The binder, a nanobody, covered a largely helical surface of a transcriptional repressor SmtB homolog from Eubacteriales. Methionine, phenylalanine, alanine and valine formed a nonpolar patch there, bordered by charged and polar side chains. All structures and outcomes described here came from computation, and none from experiment.

Target sequence: MAVSKSEKSENISAKDENEFCNCNVIHEDVVNYVRERMLEQMQFEKLSMFFKAISDETRIKILYSLSRSKMCVCDLAALLGMTASAISHQLRVLRQAELVRSEKQGKVVYYMLSDNHVNTVFSNALEHIME

Starting nanobody sequence: QVQLVESGGGLVQAGGSLRLSCAASGSDVTILAMGWYRQAPGKQRDFLAVISFFGGTDYADSVKGRFTISRDNAKNTAYLQMNSLKVEDTAVYYCAAQDLDGDDVDYWGQGTQVTVSS

Structure prediction before any mutation:
Amino acid sequence: MAVSKSEKSENISAKDENEFCNCNVIHEDVVNYVRERMLEQMQFEKLSMFFKAISDETRIKILYSLSRSKMCVCDLAALLGMTASAISHQLRVLRQAELVRSEKQGKVVYYMLSDNHVNTVFSNALEHIME
Amino acid sequence: QVQLVESGGGLVQAGGSLRLSCAASGSDVTILAMGWYRQAPGKQRDFLAVISFFGGTDYADSVKGRFTISRDNAKNTAYLQMNSLKVEDTAVYYCAAQDLDGDDVDYWGQGTQVTVSS
């Protein structure tokens, strides 16, 4: 078991006078604790892509709408004041990002959030900004 | 900007197989999806297959069961495995990529010729 060297005064190294920060101390025990719990690089990349796909205002409006009810392209277009073509494009992006899925019921293709995890992320973010 | 370079095209006998590769290079943009299209002389460019960063795929009905798209995210490379090739598959094959915030296709490769002889 590695011995912690987290005491700040014992680990302070020499500092360049041109820097404003007085604490050049690396807290090795904390760094190693976190390093042992890091995600794999591909997981970080997927998580980054997931949030980037959400962060567009139009896509947020679509995702919120679908969190309330499944909807077809034409109804989303009417709700959001956009063309069906523009909505279809955004839904394709969201589907490829695995944020939405579709299901044909009769003649109509309905879109919905891909699963409850997507809804939970959105709901938590919304709760945060309303505090 | 992203540059797409296709490889693996050529001449093959009907019933044979080819594997196309498309390497994406350039600035770090968010490539959400990579795909393949083809264009025979005098015809419009047709969708074949697409694969997302997350691994989801979709195929045109005309190639389902014969073509398989795959992707190596670490290399920014997409592959199209083409089996049971037919003379009707003769075309220029184009790699395509979609940026997260762009249109359906934001980047095109220069194309690679596939010729299937009987």

Residues are numbered sequentially along each chain, without an antibody numbering scheme. Each variant was made from, and compared with, the parent sequence, meaning the best design up to that point.

## Variant 1: positions 54 and 103

The binder received tyrosine in place of Phe54 and methionine in place of Asp103. Phe54, in CDR2, had rested against target Lys46, Met49, Phe50, Ala97 and Glu98, while Asp103, in CDR3, only grazed target His89. The variant ranked far lower and was dropped. It could not be placed reliably on the target. A hydroxyl may have suited the snug, largely nonpolar site of Phe54 poorly, but neither mutation was tested alone.

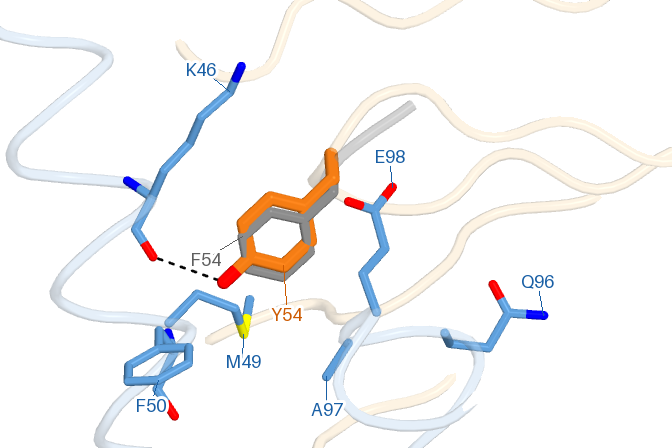
Tyrosine in place of binder Phe54 near target Met49, Phe50 and Ala97, with the old side chain gray, the new one orange and target residues blue. Only one of the repeated predictions is pictured each time, with dashes for its possible hydrogen bonds; a bond that most other predictions lack is treated as absent in the text.

## Variant 2: positions 52 and 53

CDR2 was given arginine in place of Ser52 and methionine in place of Phe53. The serine had hydrogen-bonded to the backbone of target Gln96, and the ring had lain along target Glu45, Lys46 and Met49. Predicted binding was weaker, so the parent stayed. No dependable pose emerged. Crowding by arginine, loss of the ring, or both could have been responsible.

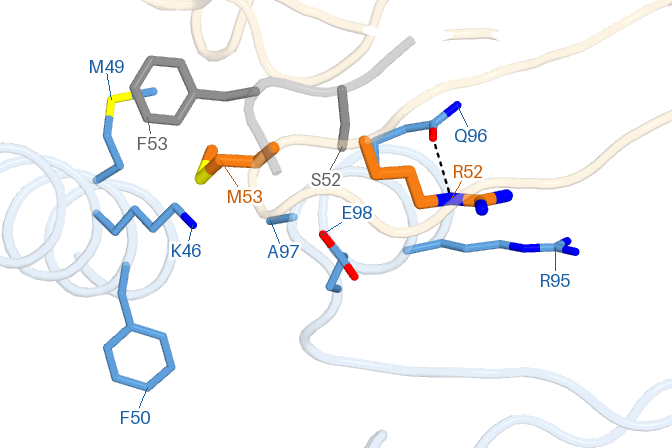
Arginine in place of binder Ser52 and methionine in place of Phe53, near target Lys46, Met49 and Gln96.

## Variant 3: position 98

This variant had leucine in place of Gln98, a CDR3 residue that had only brushed target His89, Val93 and Gln96. It ranked higher and became the parent sequence. Leucine settled against target Val93 and Gln96, probably covering nonpolar surface better than an amide could. Elsewhere, binder Asp106 gained a salt bridge to target Arg92, while binder Asp101 lost both its bridge to target Arg59 and its unfavorable closeness to target Asp56.

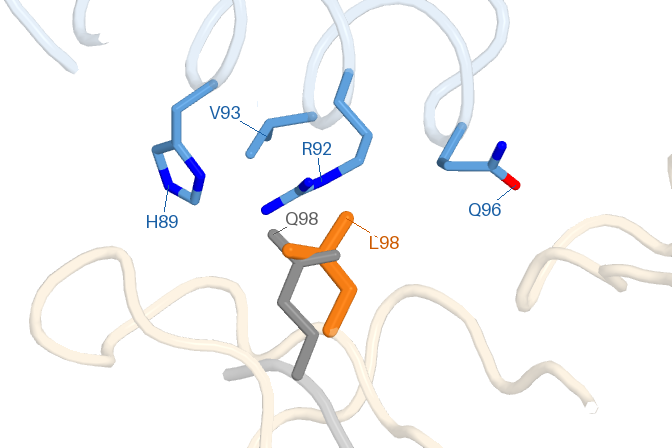
Leucine in place of binder Gln98, beside target His89, Arg92, Val93 and Gln96.

## Variant 4: positions 30 and 32

CDR1 took aspartate in place of Thr30 and valine in place of Leu32. Both old residues had touched target Met49, and the leucine also reached target Val93, Gln96 and Ala97. The predicted effect was positive, and both mutations were carried forward. Asp30 kept the Met49 contact and formed a salt bridge with target Lys52, while Val32 retained Gln96 and Ala97. Binder Leu100 gained contact with target Arg59, including a backbone hydrogen bond, and binder Asp101 again approached target Asp56. The new charge pair plausibly helped, though this comparison could not apportion the credit.

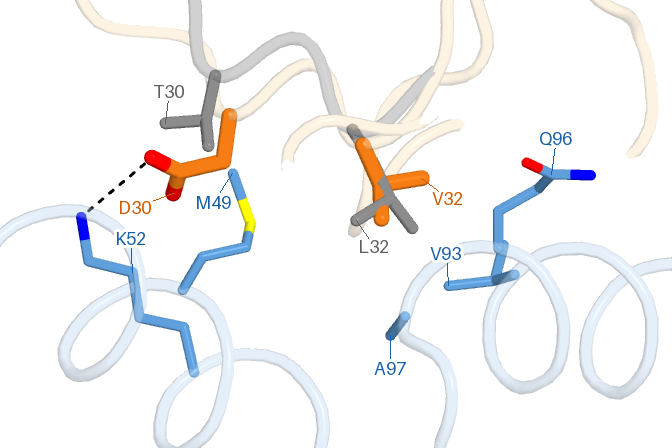
Aspartate in place of binder Thr30 and valine in place of Leu32, near target Met49, Lys52, Gln96 and Ala97.

## Variant 5: position 53

Here the binder had leucine in place of Phe53, whose ring had spanned target Glu45, Lys46 and Met49. The variant was inferior by the score and was set aside. Leucine held Lys46 and Met49 but lost Glu45, and a new salt bridge between binder Asp58 and target Arg95 did not compensate. A flat ring probably covered this stretch of helix better.

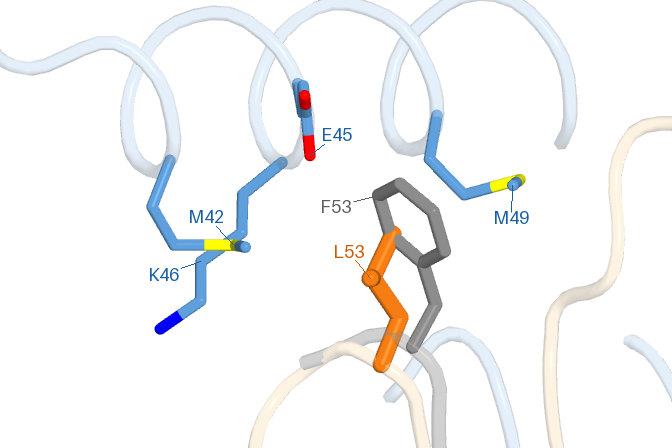
Leucine in place of binder Phe53, facing target Glu45, Lys46 and Met49.

## Variant 6: position 56

The mutation was asparagine in place of Gly56, a CDR2 residue in marginal contact with target Glu98. Predicted binding was about the same, and the parent was retained. Asparagine hydrogen-bonded to Glu98, binder Asp104 reached target Ala86, and binder Leu100 stopped resting against target Arg59. The new bond may have gained little over bonding to water.

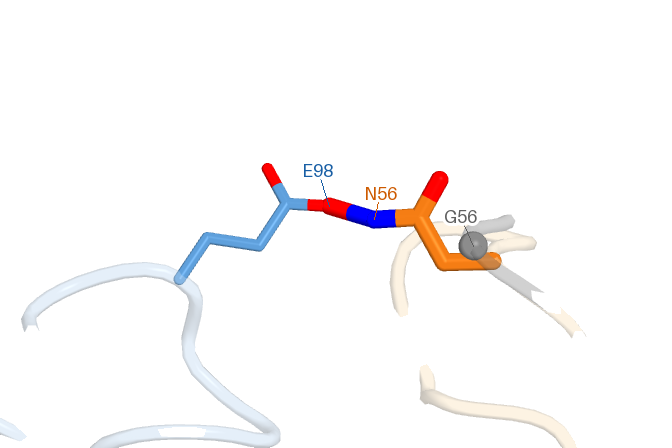
Asparagine in place of binder Gly56, next to target Glu98.

## Variant 7: position 98

With glutamine in place of Leu98, CDR3 returned to its starting residue. The leucine had been lying against target Arg92, Val93 and Gln96. This variant ranked lower, and leucine stayed. Glutamine kept only Val93, and the bridge from binder Asp106 to Arg92 disappeared, although binder Ser52 and the Gly56 backbone gained hydrogen bonds to target Glu98. Together with variant 3, this suggested that leucine both covered the helix and helped position Asp106.

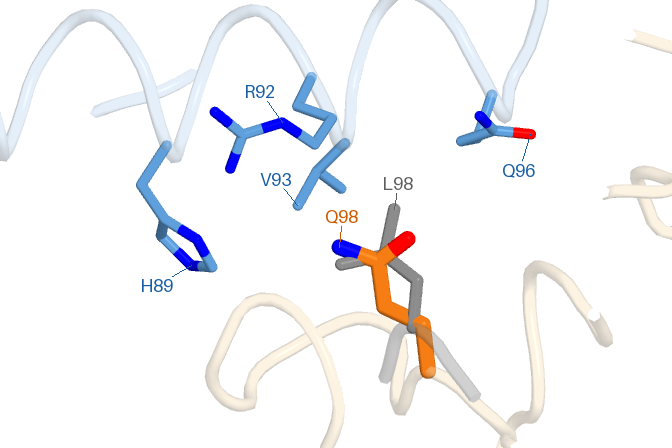
Glutamine in place of binder Leu98, beside target Arg92, Val93 and Gln96.

## Variant 8: position 33

CDR1 carried isoleucine in place of Ala33, whose methyl group had touched target Gln96. The predicted effect was strongly negative, and alanine was kept. The model found no trustworthy arrangement of the complex. There was probably too little room for a larger, branched side chain.

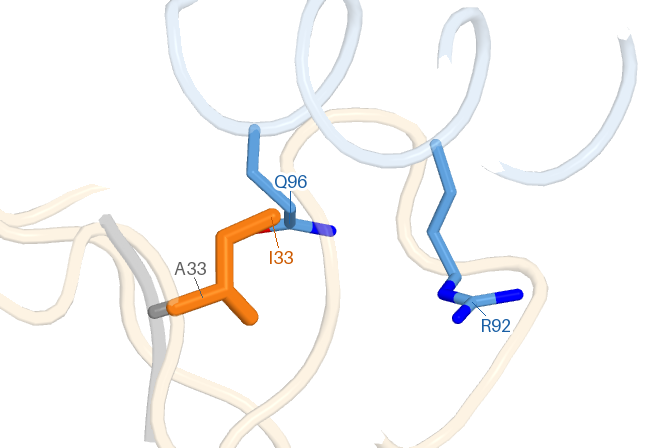
Isoleucine in place of binder Ala33, laid onto the parent's pose near target Arg92 and Gln96.

## Variant 9: positions 30 and 100

This variant combined glycine in place of Asp30 with isoleucine in place of Leu100. The aspartate had touched target Met49 and paired with Lys52. The leucine, in CDR3, had contacted target Lys52, Ala53 and Arg59. The ranking hardly moved, so neither mutation was adopted. Gly30 lost the salt bridge, while Ile100 kept Lys52, Ala53 and the backbone hydrogen bond to Arg59. Binder Val29 now met Lys52 and bonded to it through the backbone, and binder Val32 reached target Val93, perhaps offsetting the loss.

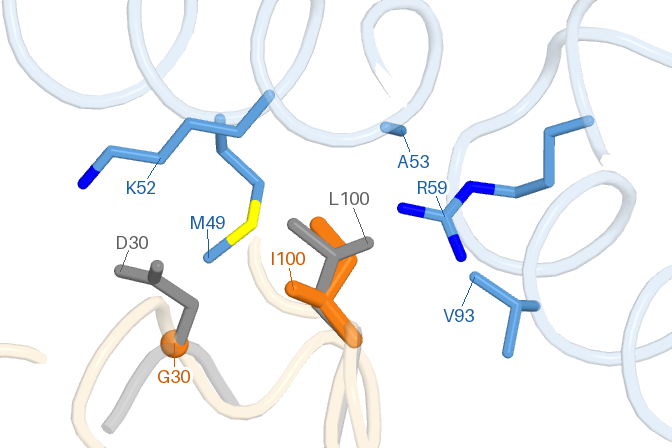
Glycine in place of binder Asp30 and isoleucine in place of Leu100, near target Met49, Lys52, Ala53 and Arg59.

## Variant 10: position 52

The binder was given asparagine in place of Ser52, which in this parent simply leaned on target Gln96. Predicted binding was stronger, and the variant became the parent sequence. Asn52 touched both target Gln96 and Glu98, hydrogen-bonding to the backbone of the former and to the latter as well. Its amide seemed to offer the right reach to link them without much added bulk.

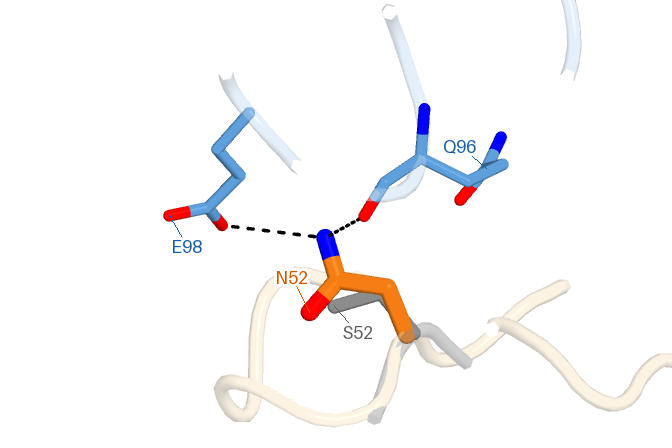
Asparagine in place of binder Ser52, with target Gln96 and Glu98.

## Variant 11: position 32

CDR1 had leucine in place of Val32, which had been touching target Met49, Gln96 and Ala97. The variant was level with the parent by the score, and valine remained. Leucine added target Val93 to those contacts without evident benefit. This hinted that the gain in variant 4 owed more to Asp30, though the parent had changed since then.

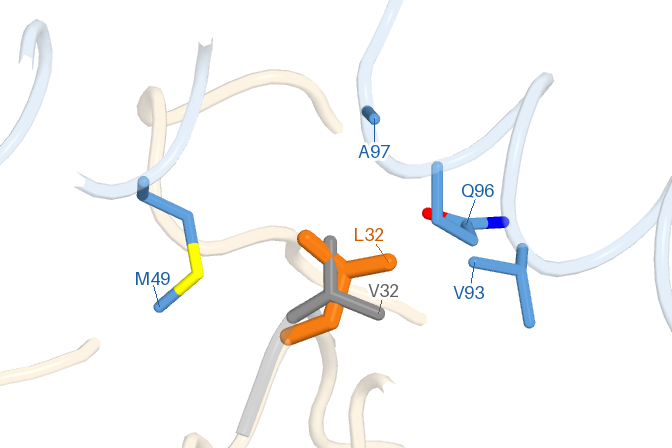
Leucine in place of binder Val32, among target Met49, Val93, Gln96 and Ala97.

## Variant 12: positions 32 and 102

Leucine in place of Val32 was paired with serine in place of Gly102. The valine had contacted target Met49, Gln96 and Ala97, and the CDR3 glycine had made a backbone hydrogen bond to target His89. The predicted effect was neutral, leaving the parent unchanged. Leucine again reached target Val93, serine preserved the backbone bond, and binder Asp101 no longer sat close to target Asp56. Both positions appeared to tolerate a little extra bulk.

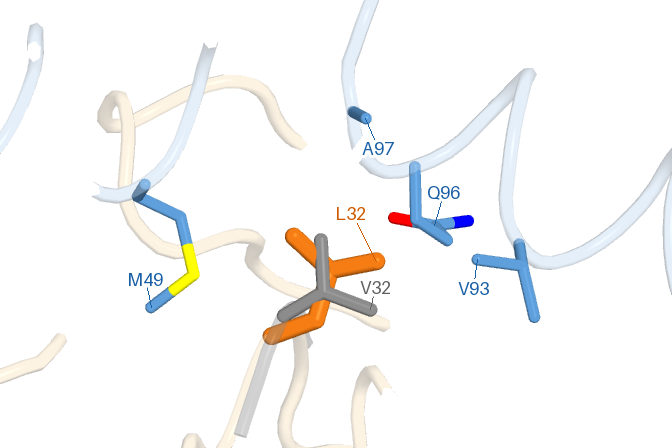
Leucine in place of binder Val32, one of this variant's mutations, with target Met49, Val93, Gln96 and Ala97.

## Variant 13: position 102

Serine in place of Gly102 was then tested alone, at the residue whose backbone had bonded to target His89. It ranked about equally and was not adopted. The bond survived, as expected for one that needed no side chain. Binder Asp101 lost both its repulsive approach to target Asp56 and its salt bridge to target Arg59, changes that may have cancelled.

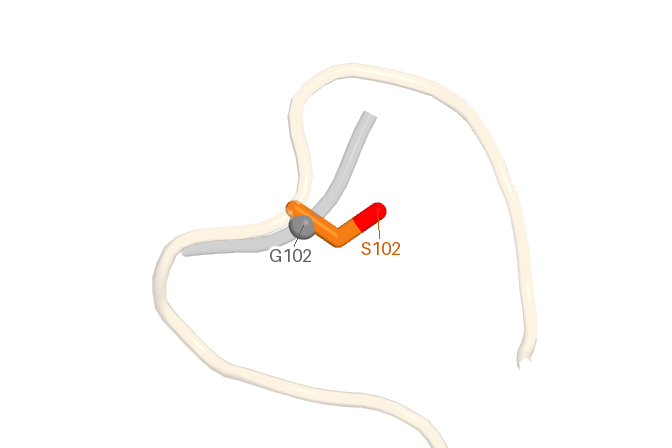
Serine in place of binder Gly102, with no target residue close enough to be drawn.

## Variant 14: position 98

This variant placed tryptophan in place of Leu98, which had covered target Arg92, Val93 and Gln96. Predicted binding was weaker, so leucine was retained. Tryptophan touched only Arg92. Its rigid ring system was probably too large to nestle against Val93, suggesting that shape mattered here as well as nonpolar character.

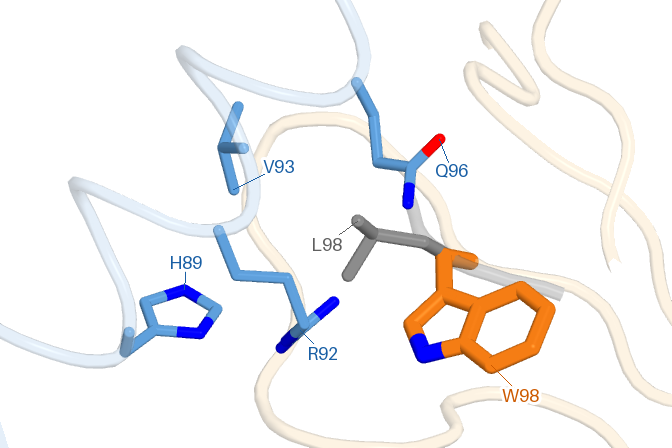
Tryptophan in place of binder Leu98, near target Arg92, Val93 and Gln96.

## Variant 15: position 100

CDR3 received glutamine in place of Leu100. The leucine had lain among target Met49, Lys52, Ala53 and Arg59, with a backbone hydrogen bond to Arg59. The variant was far inferior by the score and was discarded. Its placement on the target was too uncertain to interpret. Since isoleucine had been tolerated in variant 9, the likely problem was a polar amide in a site suited to hydrocarbon.

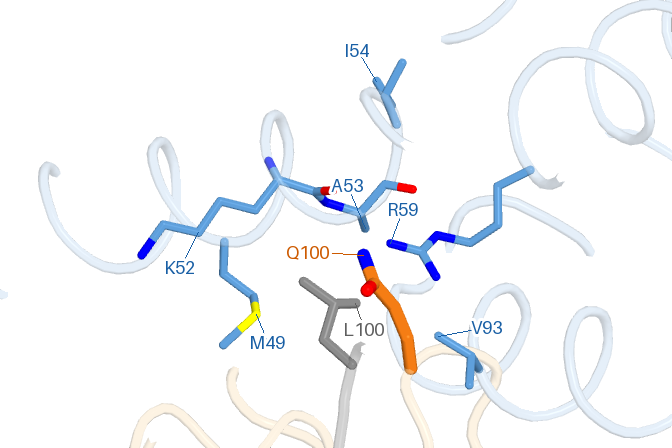
Glutamine in place of binder Leu100, laid onto the parent's pose near target Met49, Lys52, Ala53 and Arg59.

## Variant 16: position 103

The mutation was leucine in place of Asp103, whose backbone had hydrogen-bonded to target His89. Predicted binding was essentially unchanged, and aspartate stayed. Leucine made no lasting contact with the target, so this position seemed to contribute little. Its tolerance pointed indirectly to Tyr54 as the likelier problem in variant 1.

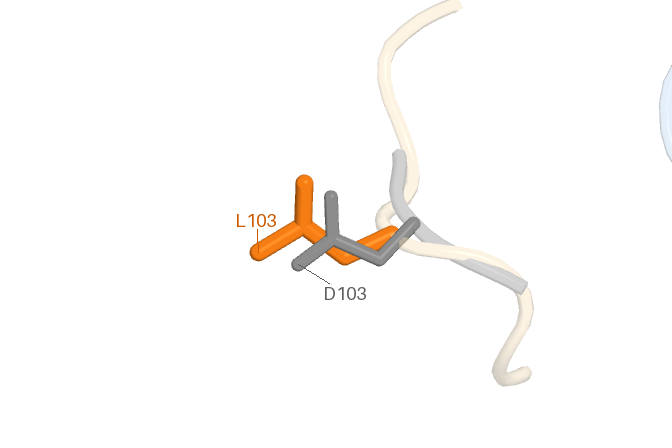
Leucine in place of binder Asp103, with no target residue near enough to be shown.

## Variant 17: position 53

CDR2 had tyrosine in place of Phe53, the ring lying across target Glu45, Lys46 and Met49. The variant ranked alongside the parent and did not replace it. Tyrosine kept all these contacts, although binder Val32 lost touch with Met49. Set against the leucine of variant 5, this suggested that the ring mattered and the hydroxyl was merely tolerated.

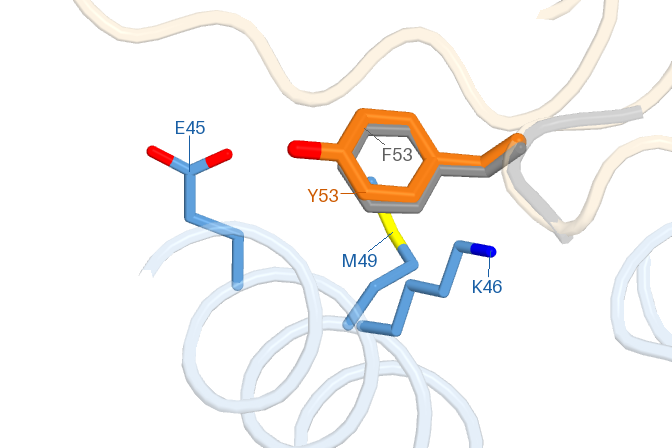
Tyrosine in place of binder Phe53, along target Glu45, Lys46 and Met49.

## Variant 18: position 106

The binder carried serine in place of Asp106, a CDR3 residue that had formed a salt bridge with target Arg92. The predicted effect was negligible, and the parent stood. Serine only skimmed Arg92. The bridge was apparently dispensable, which implied that the advantage of binder Leu98 came mainly from its own fit.

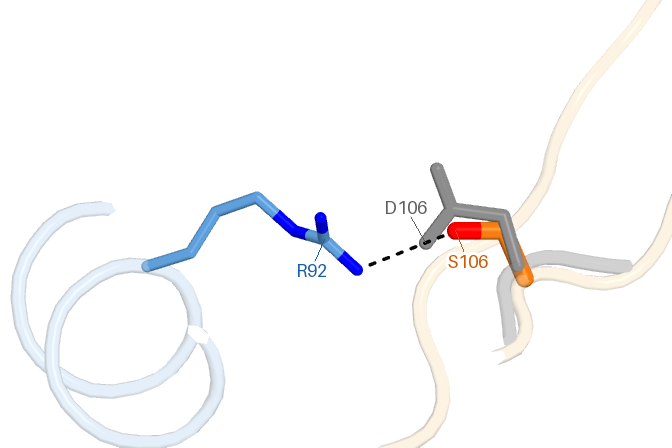
Serine in place of binder Asp106, near target Arg92.

## The final design and the target's preferences

The best design overall was variant 10, with aspartate in place of Thr30, valine in place of Leu32, asparagine in place of Ser52 and leucine in place of Gln98. It ranked far higher than the starting nanobody, and its interface was modelled with confidence.

Final nanobody sequence: QVQLVESGGGLVQAGGSLRLSCAASGSDVDIVAMGWYRQAPGKQRDFLAVINFFGGTDYADSVKGRFTISRDNAKNTAYLQMNSLKVEDTAVYYCAALDLDGDDVDYWGQGTQVTVSS

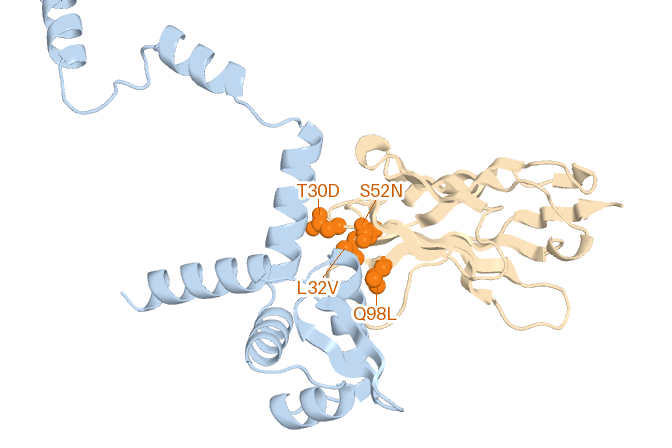
The whole final complex, with the target pale blue, the binder pale orange and the side chains that differ from the start as orange spheres.

The predictions favored well-fitted nonpolar side chains at the center of the interface: leucine at binder position 98 against target Val93 and Gln96, and an aliphatic residue at 100 beside target Lys52 and Ala53. They also favored an aromatic ring at binder position 53 along target Glu45, Lys46 and Met49, and a small residue at 33. Binder Phe54, beside target Met49, Phe50 and Ala97, looked worth keeping, although it was never changed alone.

Among polar residues, the clearest predicted benefit came from asparagine at binder position 52, linking target Gln96 and Glu98. Aspartate at binder position 30 complemented target Lys52, but its contribution was never isolated. Binder positions 32, 56, 102, 103 and 106 accepted the single substitutions tried with little effect.

The predictions argued against extra bulk at binder position 33, glutamine or tryptophan at 98, glutamine at 100 and leucine at 53. Tyrosine at 54 and arginine at 52 remained suspect on the evidence of paired mutations only. An added hydrogen bond or salt bridge did not by itself guarantee stronger predicted binding.